Side-chain replacements in a minibinder against a DUF3047 protein

The target was a DUF3047 domain-containing protein from Gammaproteobacteria.

Target sequence: MDLQKTPYLNWSWRIDKKLAISNEKTKRGDDFSARIYLIVKGSWAFWQTRAINYVWANNSRVNTAWANPFTGGNVIMVAARSANDQTKHRYTEKRNVLKDFKNYLGEDIRFIDGLAIMTDTYNSEGEALSYYADIYFSEQ

Starting binder: MEIILKNHNGSSIIIVEFKDGIVIISANGLKFILKAKNARVEAEQFPDGRLILKIDDKEDPFIYFIEYDPKTDKYIYKKKEKK

A model of the two together, with the target as the first chain:
């Protein structure tokens, strides 16, 4: 995907249960029912390169951003959906990825090869269920 | 395309690659080539490392099931014809 042509990532998602996380910005609290990691062209070890993780936050408001607690500033977590939004309800997201890389990482990233979709309950007890749909890049 | 993740105290990762109207879905080292708008993927991960995948392309007459058993490091593949 060429971000100069189609900079907008669109997706819909839903979570069925919020995780009981007291501090999601820490290593111990890094559990999310839904998150999307963008794979930059040539960067298939995505945890080792500069990236954005769009998360459904447990504590944070939309557009809150923080450094990934495992990698430091190479990966920036961005709350694309907030802790106060409804479970069992489908929300549609639209993000300008070109601008987000510039704003959060100071990077002029042009090419995205794919994304990683993750559900993580490793530090929390219980079951997580997430749904993703309508994933595409667009000009507008 | 729909991706459903169910996680029992662990993590589930699905990698999606985009390529000219198709999508390549990777889960637990397996790769599946699907039409983007017709694909539905369900993944369920268990605490012992077992993984269950269900792959349903709307235009395919079959639903595919893949089960990974970490104790034997083996995969079981099944398909079920749609009504």
């Amino acid at each position: 995907m060429d971000l100069q042509k189609t900079p907008y990532l669109n997706w819909s998602w839903r979570i069925d249960k919020k995780l009981a996380i007291s501090n999601e910005k820490t290593k111990r609290g890094d559990d999310f029912s839904a998150r999307i990691y963008l794979i930059v062209k040539g960067s298939w070890a995505f945890w080792q390169t500069r990236a954005i993780n769009y998360v459904w936050a447990n504590n944070s408001r939309v557009n809150t951003a923080w450094a990934n607690p495992f990698t430091g500033g190479n990966v920036i977590m961005v709350a694309a959906r907030s802790a106060n939004d409804q479970t069992k309800h489908r929300y549609t997201e639209k993000r300008n990825v070109l601008k987000d890389f510039k704003n959060y990482l100071g990077e002029d990233i042009r090419f995205i090869d794919g994304l990683a979709i993750m559900t993580d309950t490793y530090n929390s007890e219980g079951e997580a269920l997430s749904y993703y749909a309508d994933i595409y890049f667009s000009e507008q | 395309m729909e991706i459903i993740l169910k996680n029992h105290n662990g993590s589930s990762i699905i990698i999606v690659e985009f390529k000219d109207g198709i999508v390549i879905i990777s889960a637990n080292g397996l790769k599946f080539i699907l039409k983007a708008k017709n694909a539905r993927v369900e993944a369920e991960q268990f605490p012992d490392g077992r993984l269950i995948l269900k792959i349903d392309d709307k235009e395919d007459p079959f639903i595919y099931f893949i089960e990974y058993d970490p104790k034997t490091d083996k995969y079981i593949y099944k398909k079920k014809e749609k009504k």

Nothing was measured at the bench, so every structure and binding effect here is a prediction.

The first mutant, M1→W/N7→K/H8→S/F18→W, was predicted to associate far less readily than the starting design, which remained the baseline. Originally, binder M1 and N7 made backbone hydrogen bonds to target D134 and A128, binder H8 lay against target E127, and binder F18 sat among target M1, G114, L115 and F137. The mutant could not be placed reliably, and no single replacement could be blamed.

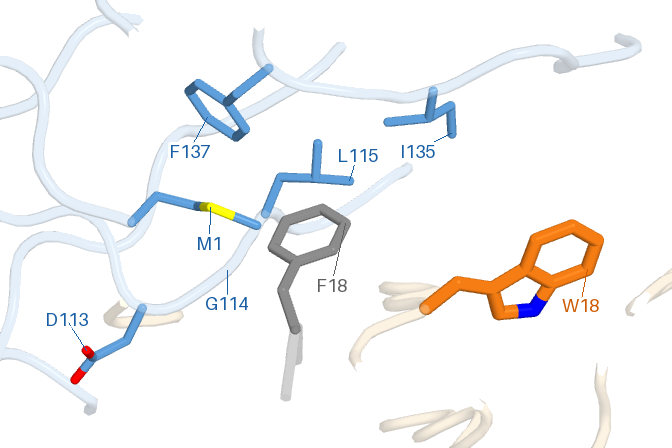
F18→W overlaid on the earlier pose near target M1, L115 and F137, with the old side chain gray, the new one orange and target residues blue. Only one of the repeated predictions is pictured each time, with dashes for its possible hydrogen bonds; only those that persist from model to model count as bonds in the text.

L5→F made for a worse predicted binder. In the binder's first strand, leucine touched target I117, M118, T119 and Y132, whereas phenylalanine packed only against I117 and T119. Binder V16 and F18 also lost their packing against target L115, suggesting that the ring fitted poorly and disturbed the interface further along.

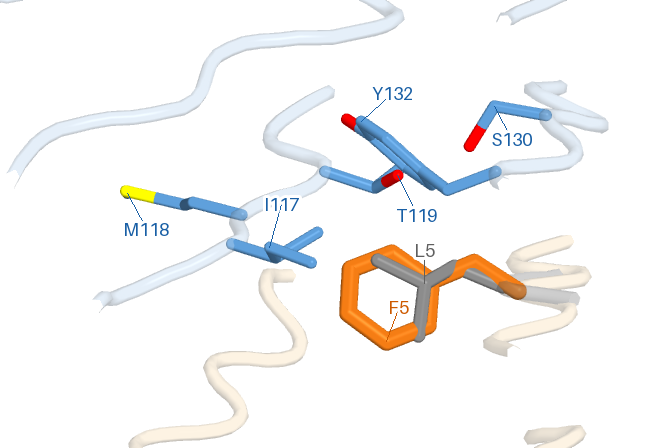
L5→F beside target I117, M118, T119 and Y132.

When I4→M/F18→L was introduced, modelled binding was essentially unchanged, and the pair was not kept. Methionine preserved the first-strand contact with target Y131 and added L129. Leucine, in a loop, kept target F137 and gained I135 but gave up phenylalanine's other contacts. Either both replacements were tolerated or their effects cancelled.

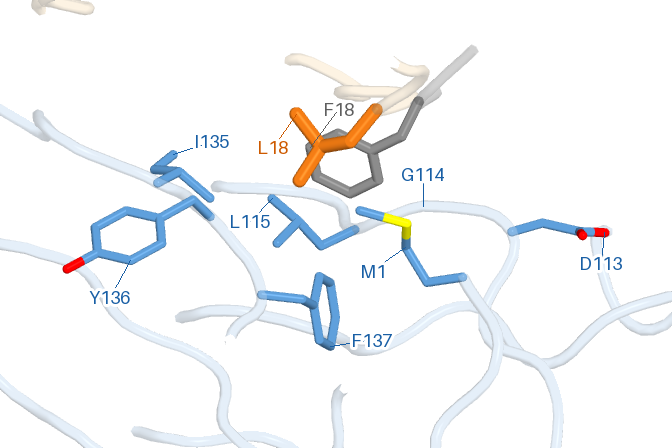
F18→L near target L115, I135 and F137.

With E17→D in place, computed binding fell sharply. The glutamate, in the binder's second strand, had rested against target W44, while the mutant had no dependable pose. Aspartate has the same charge on a shorter arm and suits strands less well, so reach or strand stability may have mattered.

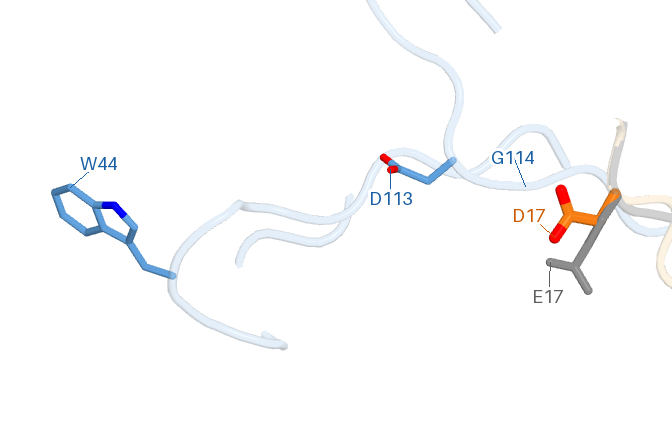
E17→D near target W44, D113 and G114.

Given K6→M, the binder was expected to bind worse. Both side chains leaned on target L129 from the first strand, and binder I14 even gained packing against target I117. The contacts did not explain the drop, though losing a positive charge near target E127 may have contributed.

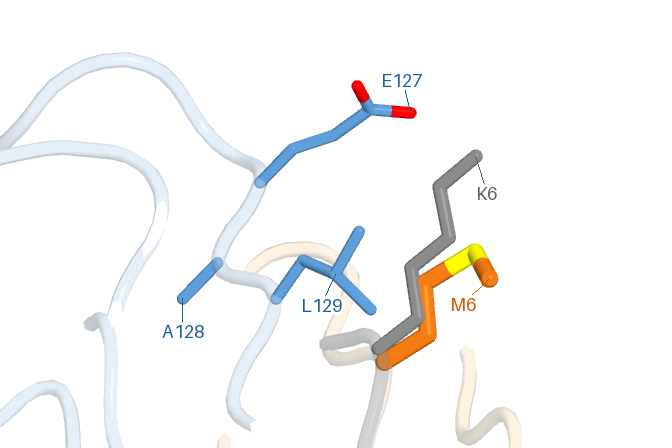
K6→M beside target E127, A128 and L129.

The N9→G mutant was predicted to associate more readily and became the baseline. In the loop between the first two strands, asparagine's backbone had hydrogen bonded to target T121 and G126; glycine only grazed target E125 to E127. The pose shifted, with binder G10 bonding to target E125 and binder S11 engaging target Y122, while the second strand changed backbone partners. Glycine's flexibility probably allowed a different turn.

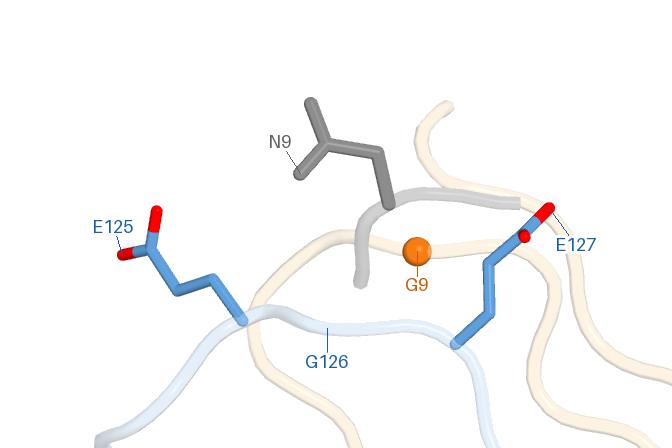
N9→G near target E125, G126 and E127, with the old binder overlaid on the new pose.

Against this target, N7→Y made for a far worse predicted binder. Asparagine had packed against target T121 and paired its backbone with target A128. No convincing pose emerged with tyrosine, possibly because the end of the first strand had no room for a large ring.

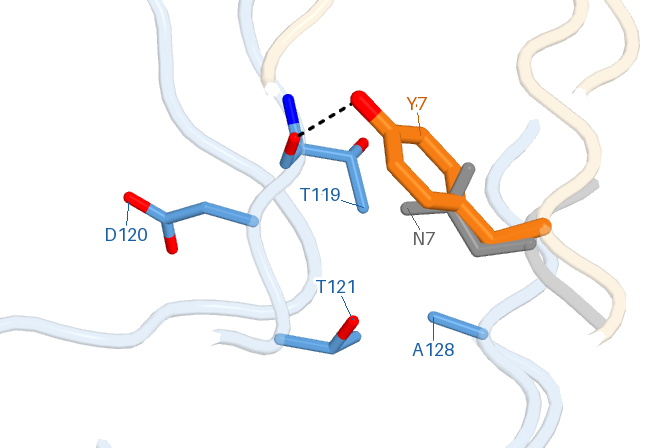
N7→Y near target T119, T121 and A128.

Introducing G10→A/I14→L/I15→L/E17→D greatly weakened modelled binding. Alanine lost glycine's backbone bond to target E125, and binder S11 let go of target Y122. Along the second strand, position 14 switched from target T119 to I117, position 15 moved from target M118 to A116, and position 17 lost its hold on target A116. Only E17→D had also been unfavorable alone, on an earlier baseline.

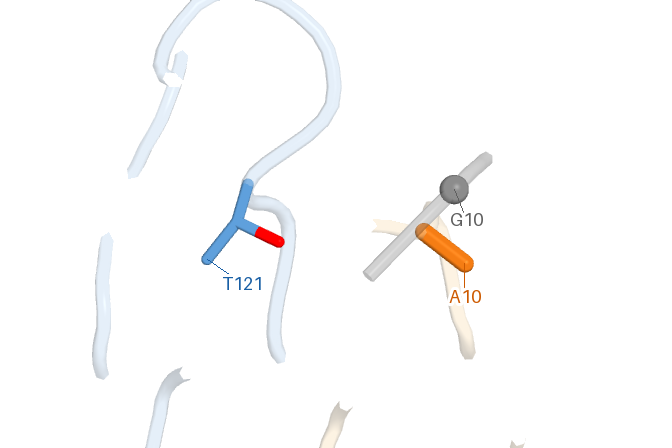
G10→A beside target T121, with the old binder overlaid on the new pose.

With V16→T, predicted binding dropped steeply. Valine had both packed against and backbone bonded to target I117, whereas threonine touched target A116 instead, and the binder loop lost contacts with target Y122 and E125. The two side chains are similar in size, so this second-strand site probably preferred a fully nonpolar one.

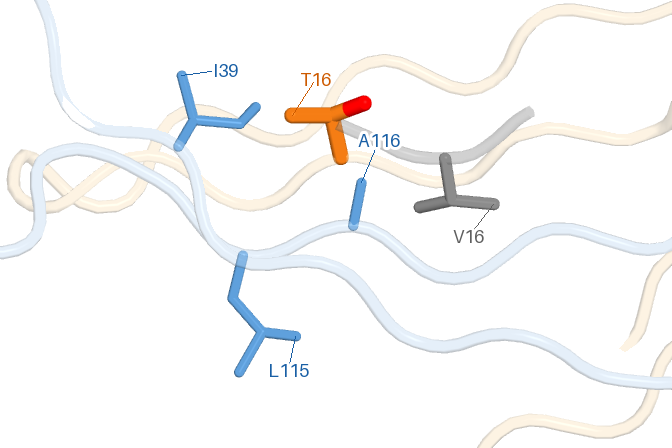
V16→T near target I39, L115 and A116, with the old binder overlaid on the new pose.

Given G9→A, the binder was expected to bind less well. Alanine gained a backbone bond to target T121, but binder G10 lost its bonds to target T121 and E125, and binder S11 stopped packing against target Y122. Even a methyl group seemed to restrict this turn.

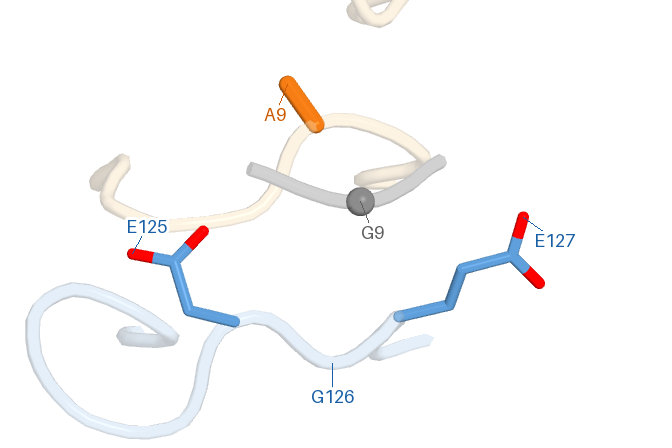
G9→A near target E125, G126 and E127.

The S12→I/V16→L mutant associated more readily in the prediction, and both replacements were carried forward. The pose shifted again: the backbone of binder loop residue 12 moved from target T121 and Y122 to T119, and binder residue 16 from target I117 to L115, which the leucine also packed against. This restored their starting backbone partners. Greater hydrophobic bulk may have suited that alignment, but neither replacement was tried alone.

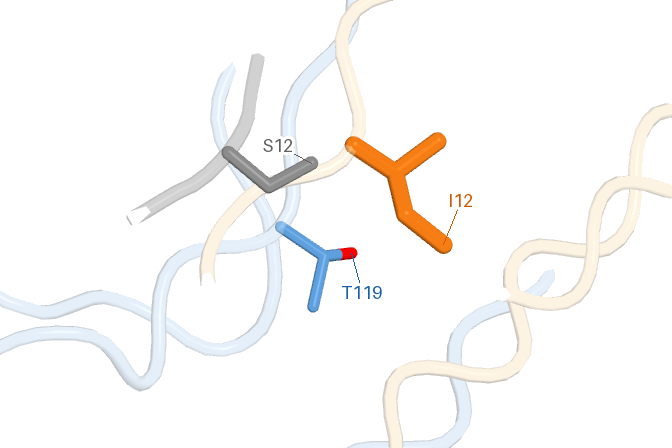
S12→I beside target T119, with the old binder overlaid on the new pose.

L5→Q/N7→S/I13→P/I15→F made for a better predicted binder and became the baseline. Glutamine gave up packing against target I117 and Y132 but hydrogen bonded to the backbone of target T119, as binder N7 had done. Serine bonded to target T121 instead. Proline kept the loop's contact with target M118, and phenylalanine settled against target A116, which isoleucine had only brushed. Binder Q45 also reached the target T119 backbone. The added polar bonds plausibly helped, though the credit belonged to the set.

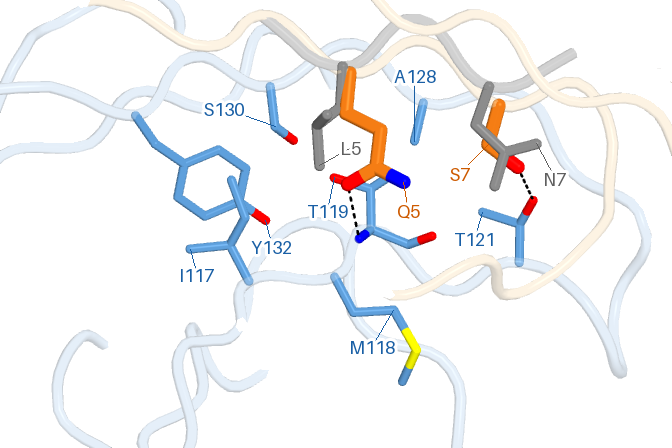
L5→Q/N7→S among target M118, T119, T121, A128 and S130.

When I4→H/I14→W went in, modelled binding weakened. Histidine still touched target Y131, and tryptophan kept the packing and backbone bond with target I117. The cost may have been indirect, since binder M1, Q5 and G9 lost contacts with target I135, M118 and G126, respectively, although other contacts formed.

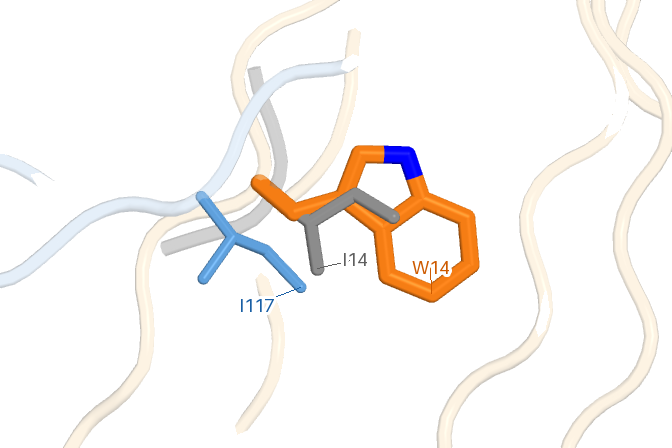
I14→W beside target I117.

With I4→F/S7→L in place, computed binding fell a long way. Phenylalanine stayed against target Y131, but leucine traded serine's hydrogen bond to target T121 for packing against T119, and binder Q45 lost its bond to that residue. This fitted a preference for a small polar residue at binder position 7, without isolating it.

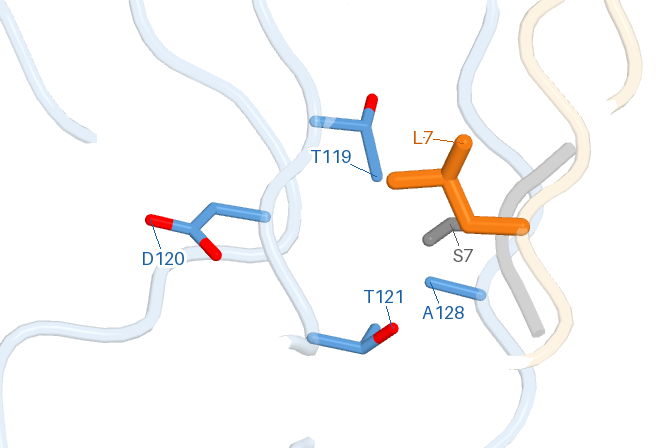
S7→L near target T119, T121 and A128.

Given G9→E/G10→D/F18→M/P47→K, the binder was expected to bind far worse. The acidic residues lost the glycines' backbone bonds to target T121, Y122 and G126. Methionine kept target I135 but not L115, and binder loop position 47 made no lasting contact either way. A stiffer turn and repulsion from target D120, E125 and E127 were both plausible causes.

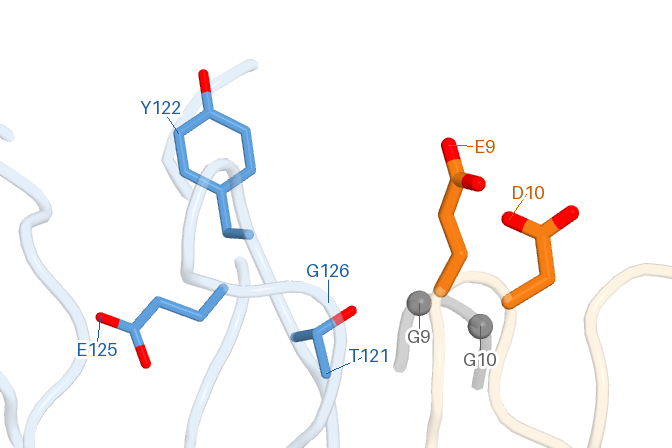
G9→E/G10→D near target T121, Y122, E125 and G126.

The M1→L/P13→G mutant was predicted to associate much less readily. The binder's terminal methionine had packed against target I135 and its proline against target M118, while their replacements hardly reached the target. Binder Q5 also lost its bond to target T119. Lost packing, a looser loop or both could have been responsible.

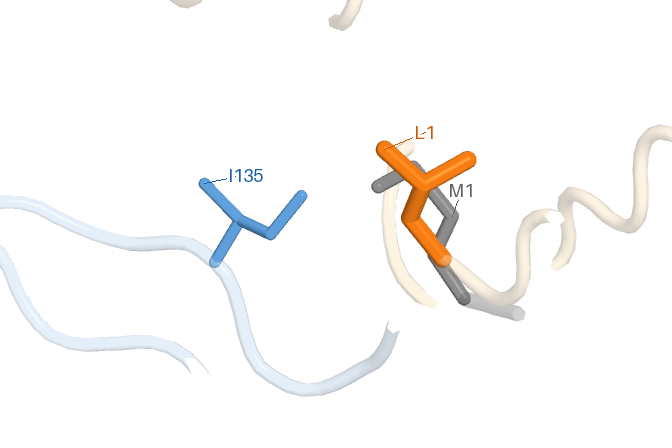
M1→L near target I135.

K6→V made for a worse binder in the model. Lysine had lain against target L129, whereas valine only skimmed A128 and L129. Shorter reach could not be the whole story at this position, since methionine had kept the contact and also fared worse, so lysine's charge may have mattered too.

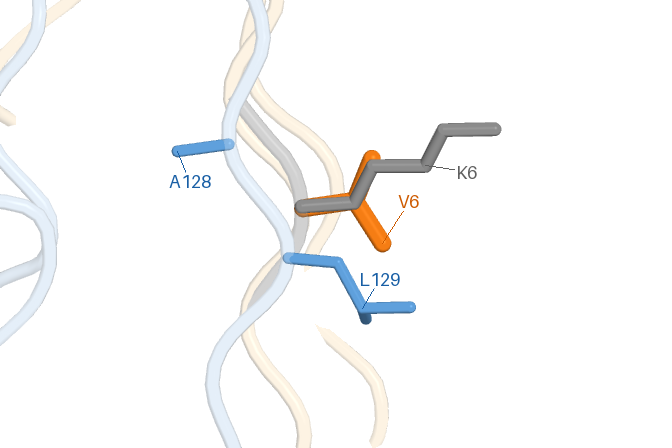
K6→V beside target A128 and L129.

The best design overall carried L5→Q/N7→S/N9→G/S12→I/I13→P/I15→F/V16→L. It had a confidently modelled interface and was predicted to bind far better than the start.

Final binder: MEIIQKSHGGSIPIFLEFKDGIVIISANGLKFILKAKNARVEAEQFPDGRLILKIDDKEDPFIYFIEYDPKTDKYIYKKKEKK

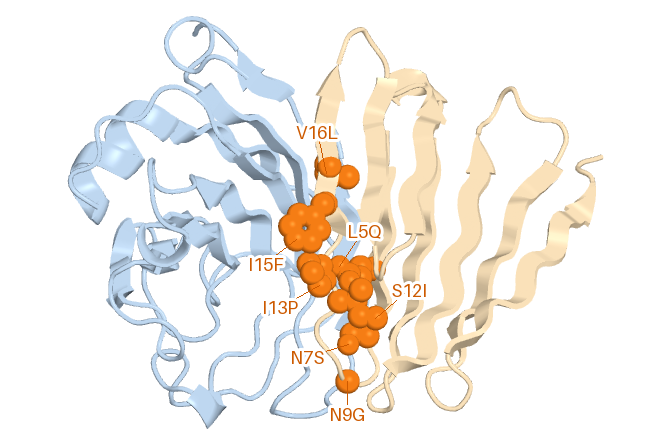
The final complex, with the target pale blue, the binder pale orange and side chains that differ from the start as orange spheres.

Taken together, the predictions favored a binder that paired two strands with the target's backbone: binder positions 3, 5 and 7 with target Y132, S130 and A128, and binder positions 14 and 16 with target I117 and L115. Nonpolar side chains surrounded that pairing, with binder I4 on target Y131, binder I3 and I14 on target I117, binder P13 on target M118, binder F15 on target A116, and binder M1 and F18 on target I135. Near target T119 and T121, the favored set supplied hydrogen bonds from binder Q5, S7 and Q45.

The clearest predicted preferences, from single replacements in the binder, were for glycine at 9, lysine at 6, a nonpolar residue at 16 and glutamate over aspartate at 17, and against aromatic rings at 5 or 7. Grouped replacements also argued, less directly, against leucine or lysine at 7, acidic residues at 9 and 10, glycine at 13 and tryptophan at 14.